# Substitutions in a minibinder against a DUF805 domain-containing protein

The target was a DUF805 domain-containing protein from Xanthomonadales.

Target sequence: MREHLTRELIKARTGLIRTYVLHVVWFTVMCAFISLQWDKDGLKATVLLTLVTVPPVLFYTVRVHKLCRSIDPAARTVGLVPVLVTTLILSPFESGLILPAKNLLVANKVLRVHRQHAVVLATTGCGP

Starting binder sequence: SPKEAKMRALVQQLLQKNNENGNSPKGWAKAALGLDEIEYDMEMEAVPMLTEFNRLDPNDPEGAKQRDELADEIIALLEKILAL

The predicted pose of the binder on its target:
């Protein structure tokens, strides 16, 4: 049932937003330590915390990809293979910034179209 | 009918809100708080009520009465959704 998939995508999107915001916050703190040349122990701690936020955000990035493709096979979300390649070629920090944002934008579009379609049909009388 | 017009205006407000919130900081905060799931559940309650409202015959006295009762319920539900 499409309603079930839509609900699961909403849940996965919430998880992705939560983990993405956390990653961005720690990435920003890390950049502040670098730019202001604060103490080295603080920098090491922020690097570690930023790294720890990467696996959850990438997990939800892939989960959102799978759910978007289940609802709309033409969705241009980033899947597991591009996630792994980007992480290894560029860095885990940059893959955690770029790829979640792309999948969030596509997921928002998929959800908007699907939710609007049901409400529009109910109100326009295409059924009655 | 003024009540039906209010109901349809609230539907348009809901559609516009959903369009605006998808990529906005307010929409991200709402999703992060888990309100999207609650909002979706309430929208899925409204869809069959709207469908039934459109099915009922406004020229039949019983149908017109049921439409009026449904419109009250639909308006209340849409106002709750828009308050999220």

Every structure and binding verdict here was predicted from a modelled interface, not measured.

## N18M

The first mutant carried N18M in the binder's first helix, and its predicted affinity was far lower. Asparagine had only grazed the target's R112 and R115. With methionine, the binder could not be placed reliably on the target, leaving no contacts to explain the drop. The starting design remained the current lead.

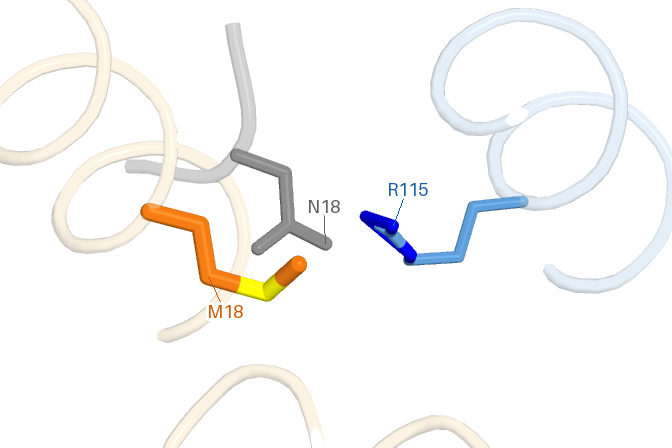
Binder substitution N18M beside target R115, with the old side chain in gray, the new one in orange and the target in blue. In every panel, a dashed line is a polar contact in that particular model; the text follows the consensus of the predictions, so the two can differ.

## W28I and V47F

Pairing W28I in the second helix with V47F in the third made predicted binding much weaker. The tryptophan had rested against target Y20 and L104, and the valine against target V119. This mutant gave no trustworthy bound structure. Shrinking one side chain may have left a gap, or enlarging the other may have caused crowding, but neither was tested alone. Both were dropped.

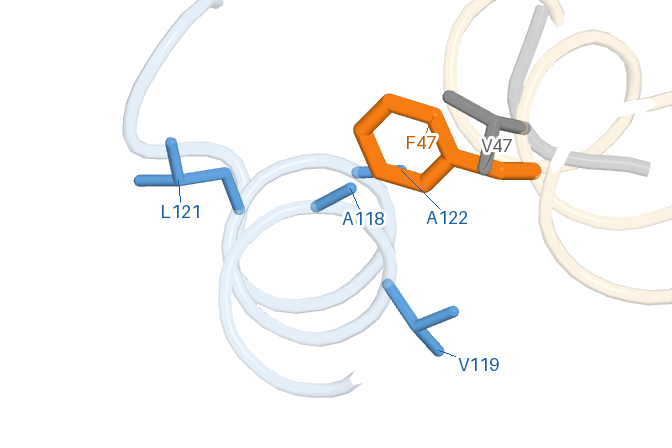
V47F near target A118, V119, L121 and A122, with the mutant laid onto the earlier design's pose.

## E43S

E43S, in the third helix, was computed to be unfavorable. Glutamate had formed a salt bridge with target R115, whereas the short, neutral serine found no lasting partner. Binder N18 gained contacts, but binder N19 lost its hydrogen bond to target Q116, and binder Y40 lost touch with target E3 and R7. The charge pair probably mattered, and E43 stayed.

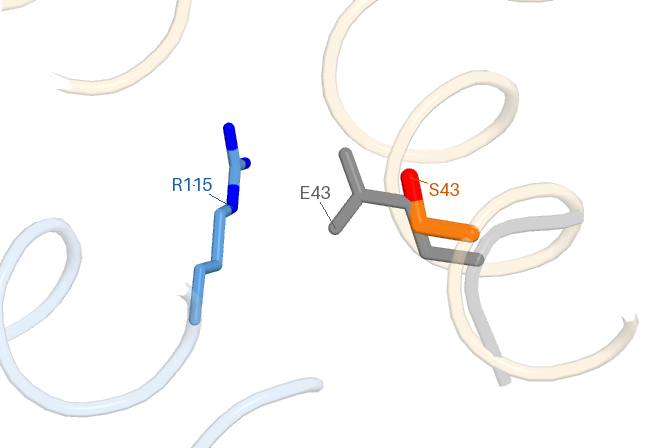
E43S shown with target R115.

## A31T

With A31T in the second helix, predicted affinity was essentially unchanged. Alanine had hydrogen-bonded through its backbone to target T14, while the larger threonine leaned against target T14 and I17 instead. The exchange appeared to be an even one, and the current lead kept its alanine.

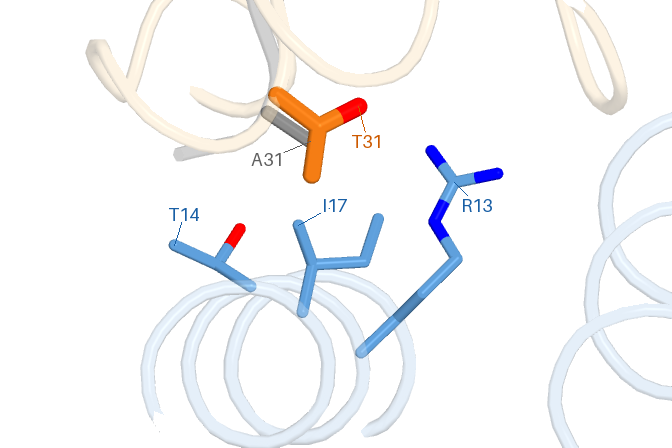
A31T among target R13, T14 and I17.

## N19D

Back in the first helix, N19D left predicted binding about where it was. Asparagine had touched target R112 and hydrogen-bonded to target Q116. Aspartate traded these for a salt bridge with that arginine, and binder N18 settled against the glutamine. The new charge pair may simply have made up for what was lost. It was not carried forward.

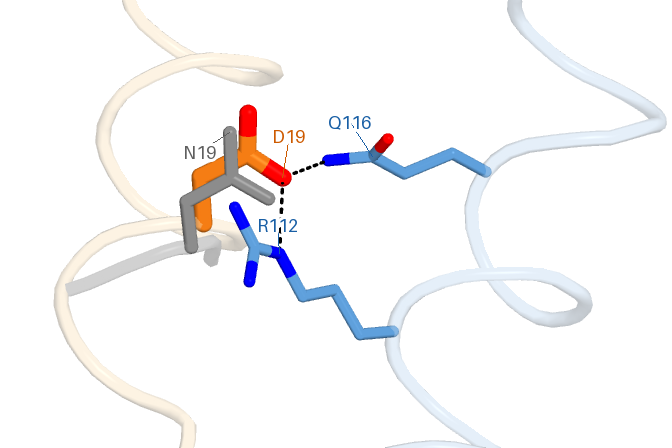
N19D alongside target R112 and Q116.

## G22N

Predicted affinity was lower for G22N, also in the first helix. Glycine's backbone had hydrogen-bonded to target N108, whereas asparagine lay against that residue and bonded to target R13. The binder shifted, gaining some contacts but losing those from its L15 to target Q116 and from its N19 to target R112. Making room for a side chain may have unseated the helix. Glycine was retained.

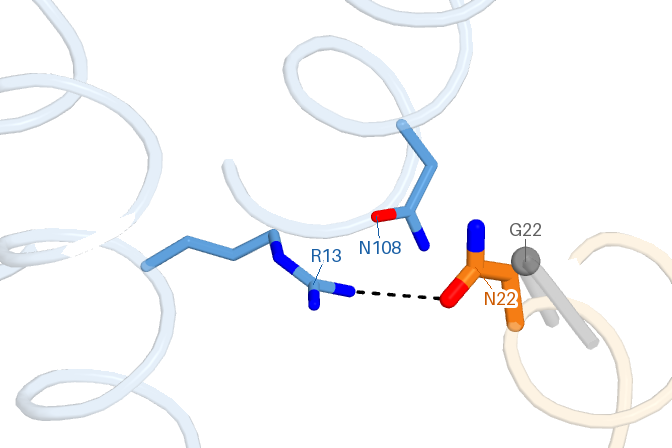
G22N with target R13 and N108.

## Y40T

The third-helix substitution Y40T weakened predicted binding. Tyrosine had spanned target E3, T6, R7, I10 and R115, joining two stretches far apart in sequence. The mutant's placement was too uncertain to read new contacts from, though a small threonine seemed unlikely to cover the same surface as an aromatic ring. The current lead stood.

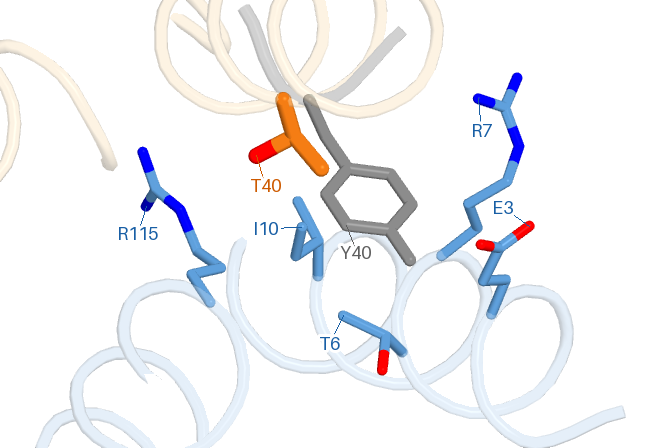
Y40T amid target E3, T6, R7, I10 and R115.

## N23F and E39I

N23F in the first helix came together with E39I in the third, and predicted affinity was higher. Asparagine had touched target L105 and hydrogen-bonded to target N108, and phenylalanine laid its ring against both. Isoleucine gave up glutamate's salt bridge with target R115 and only brushed it.

Elsewhere, binder M44 reached target A118 and binder N54 bonded to the backbone of target T123, while binder Y40 and L50 lost contact with target E3 and T123, respectively. More nonpolar surface beside a leucine was a plausible benefit, but the credit belonged to the pair. This mutant became the current lead.

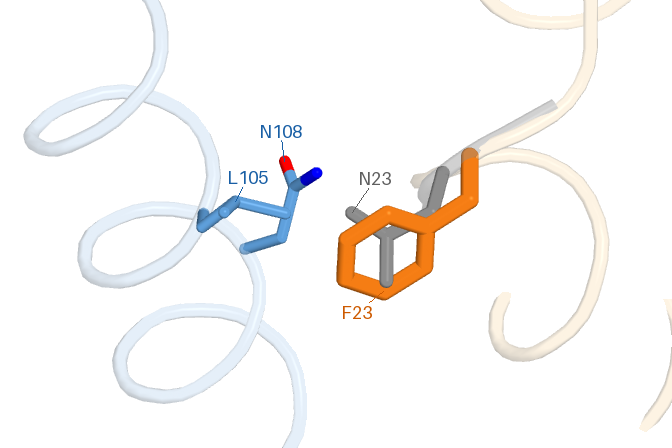
N23F next to target L105 and N108.

## N54L

N54L, in the third helix, was computed to be roughly neutral. Asparagine had hydrogen-bonded to the backbone of target A122 and T123. Leucine, whose side chain cannot make such bonds, sat against target L121 and G125. The binder moved, and its R8 and V11 let go of target T123. The new packing perhaps offset these losses, but the substitution was not kept.

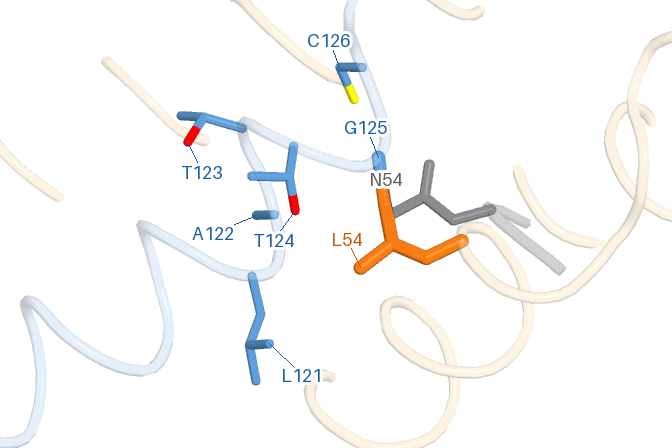
N54L beside the target stretch from L121 to C126.

## V11T

Little changed in predicted affinity with V11T in the first helix. Threonine is close to valine in shape, and it met target T123 just as valine had. That likeness may explain the tolerance, even though contacts lapsed elsewhere, including the one between binder M44 and target A118. The current lead kept valine.

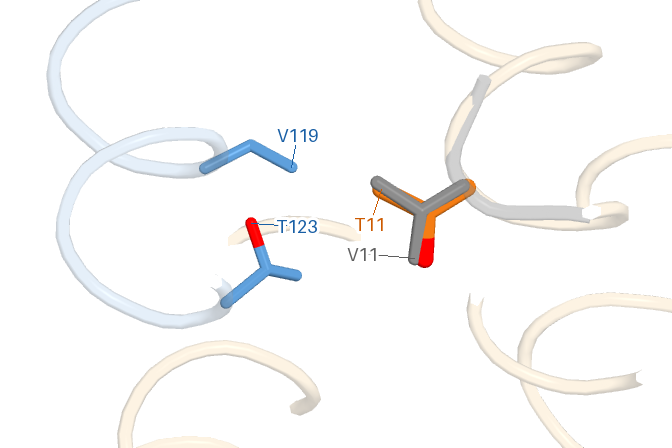
V11T near target V119 and T123.

## L15I and I39Y

A mutant combining L15I in the first helix and I39Y in the third had far weaker predicted binding. Leucine had nestled against target Q116, V119 and V120. Isoleucine kept the contact and backbone hydrogen bond with the glutamine but lost both valines. At binder position 39, tyrosine only skimmed target R115, like the residue it replaced.

Isoleucine branches closer to the backbone than leucine and may have fitted the valine patch poorly, although the tyrosine's share of the damage could not be separated out. Neither substitution was retained.

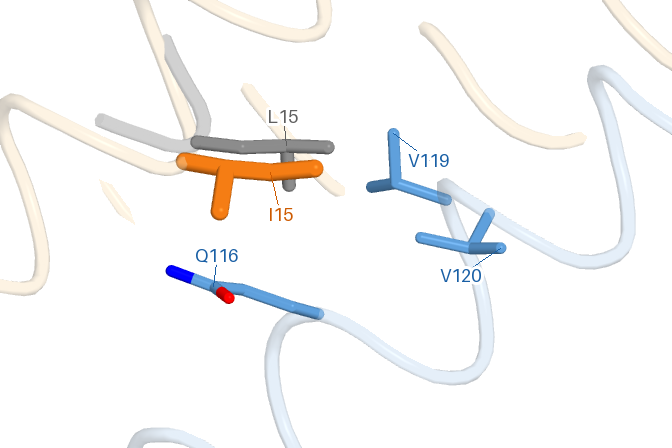
L15I with target Q116, V119 and V120.

## N18M with F23 and I39 in place

Made on the current lead, the first-helix substitution N18M was computed to be favorable. Asparagine had scarcely reached target R115 and Q116, whereas the longer, flexible methionine lay against both, probably using the nonpolar parts of their side chains. Binder L50 regained target T123, although binder R8, N19 and G22 each gave up an interaction.

The same substitution had been strongly unfavorable in the starting design, so its predicted effect depended on N23F, E39I or both. This mutant took over as the current lead.

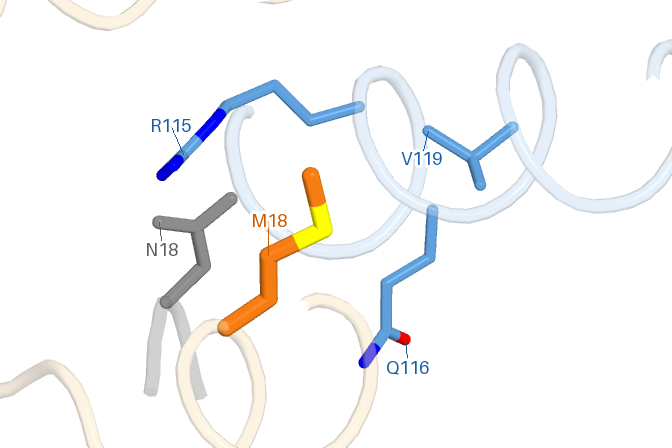
N18M beside target R115, Q116 and V119.

## Y40Q

Predicted affinity fell sharply with Y40Q in the third helix. Tyrosine had covered target T6, R7, I10 and R115. Glutamine hydrogen-bonded to the threonine and still touched the isoleucine, but it lost both arginines. Binder W28 and E37 also came away from target I17 and K11, respectively. A new hydrogen bond apparently could not replace the ring's broad surface, and tyrosine stayed.

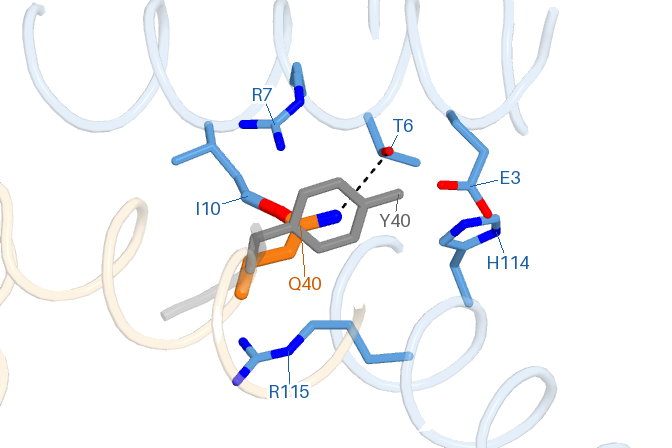
Y40Q among target E3, T6, R7, I10, H114 and R115.

## N21E

N21E, in the first helix, made no real difference to predicted binding. Neither asparagine nor glutamate engaged the target consistently, which probably explained the indifference. Elsewhere, binder A31 gained a backbone hydrogen bond to target T14, while binder F23 and W28 lost some packing. The current lead was unchanged.

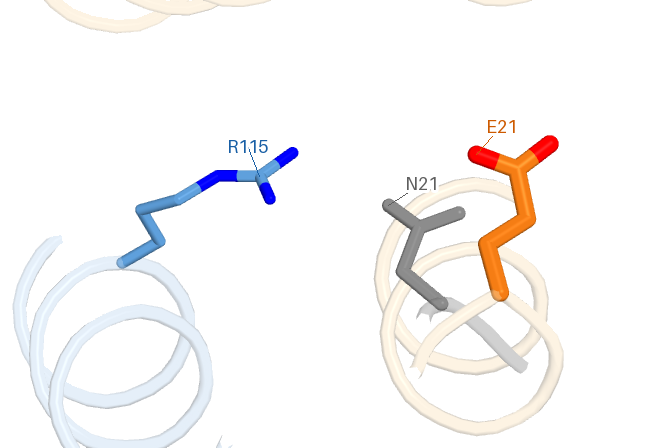
N21E shown with target R115.

## L14F and A31S

Together, L14F in the first helix and A31S in the second were computed to be unfavorable. Phenylalanine turned leucine's glancing contact with target V119 into a firm one, while serine, like alanine, made only faint contact around target R13, T14 and I17. Meanwhile, binder V47 lost target A118 and V119. The larger ring may have displaced it, but the serine could also have contributed. Both were set aside.

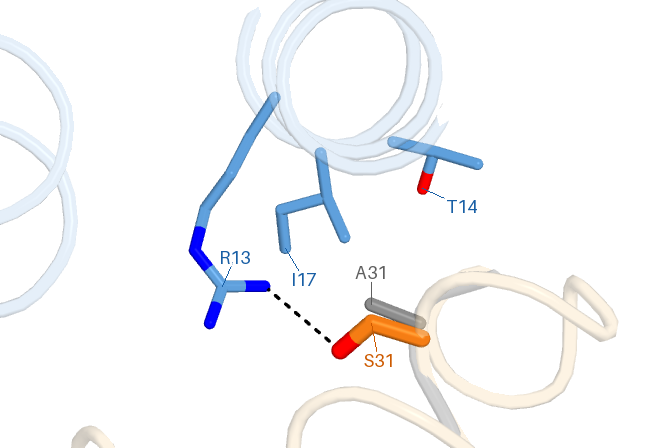
A31S near target R13, T14 and I17.

## Y40H

For Y40H in the third helix, predicted affinity was lower. Histidine kept tyrosine's contacts with target T6 and I10, and it both touched and hydrogen-bonded to target E3. However, it missed target R7 and R115, and binder V47 lost target V119. Taken with the threonine and glutamine mutants, this suggested that a smaller side chain, even an aromatic one, lacked the necessary reach. The current lead kept Y40.

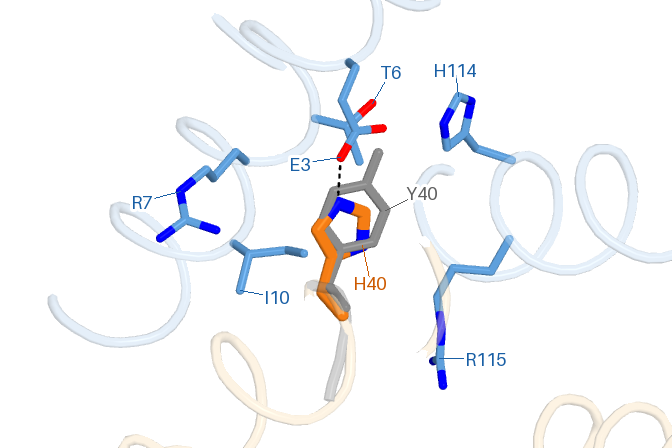
Y40H amid target E3, T6, R7, I10, H114 and R115.

## N21D

Predicted binding held about level with N21D in the first helix. Aspartate, like asparagine and glutamate, found no stable partner on the target. Binder R8 gained a hydrogen bond to the backbone of target C126, and binder N54 lost one to that of target T123. A negative charge here seemed to offer nothing, and it was not adopted.

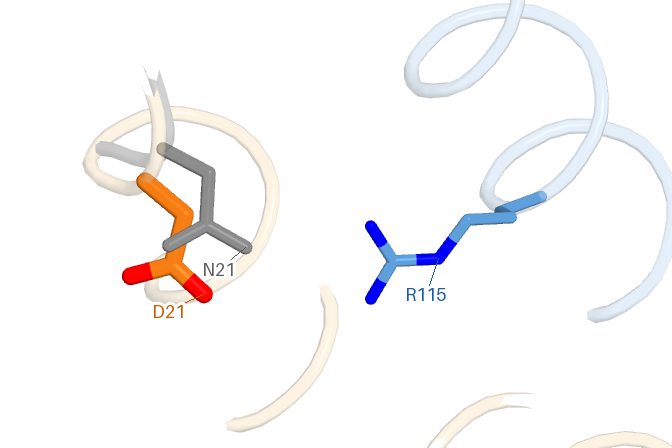
N21D shown with target R115.

## L33T

L33T, in the second helix, made predicted binding stronger. Leucine had hardly met target R18, whereas threonine hydrogen-bonded to it through its own backbone. Binder A31 also gained a backbone bond to target T14, and binder D36 added a salt bridge with target R115. Binder W28 exchanged target Y20 and V21 for N108, and binder F23 left target L104.

Because the new bond came from the backbone, the smaller side chain probably helped indirectly, by letting the helix settle differently. The substitution was kept.

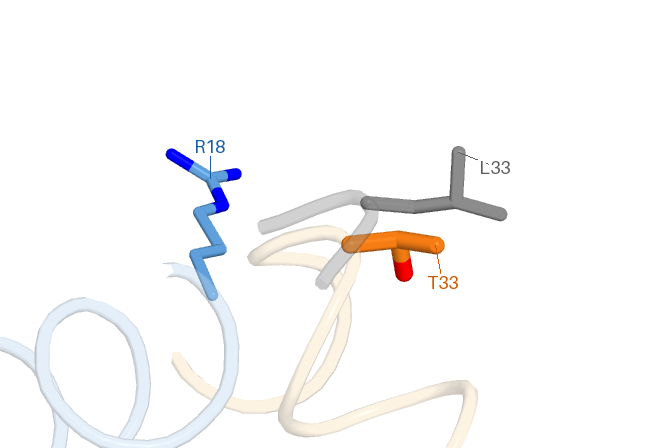
L33T beside target R18.

## N18M, N23F, L33T and E39I combined

The best design overall carried these four substitutions. Its interface was modelled with confidence, and its predicted affinity was far higher than that of the starting design.

Final binder sequence: SPKEAKMRALVQQLLQKMNENGFSPKGWAKAATGLDEIIYDMEMEAVPMLTEFNRLDPNDPEGAKQRDELADEIIALLEKILAL

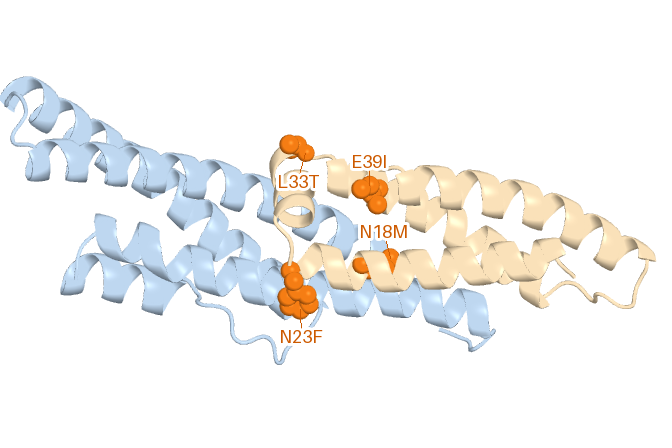
The whole final complex, with the target in pale blue, the binder in pale orange and the side chains changed by N18M, N23F, L33T and E39I as orange spheres.

So what did this target want from a binder? Most clearly, the predictions favored a large aromatic side chain at binder position 40, where tyrosine linked the target's E3, T6, R7 and I10 to its R115. Around it, acidic residues suited a basic surface: binder D36, E37, D41 and E43 paired with the target's R7, K11, R13 and R115, although only E43 among them was tested.

On the binder's first helix, the predictions favored leucine at 15 against target V119 and V120, glycine at 22, and phenylalanine at 23 in combination with isoleucine at 39. Methionine at 18 helped only with that pair present. On the second helix, they favored threonine at 33, with backbone hydrogen bonds to target T14 and R18. Binder W28, V47 and L50 supplied further nonpolar contact, while positions 11, 19, 21, 31 and 54 tolerated the single substitutions tried without gaining from them.

The changes to avoid, by these predictions, were smaller side chains at binder position 40, serine at 43 and asparagine at 22, along with the pairings of W28I with V47F, L15I with I39Y, and L14F with A31S.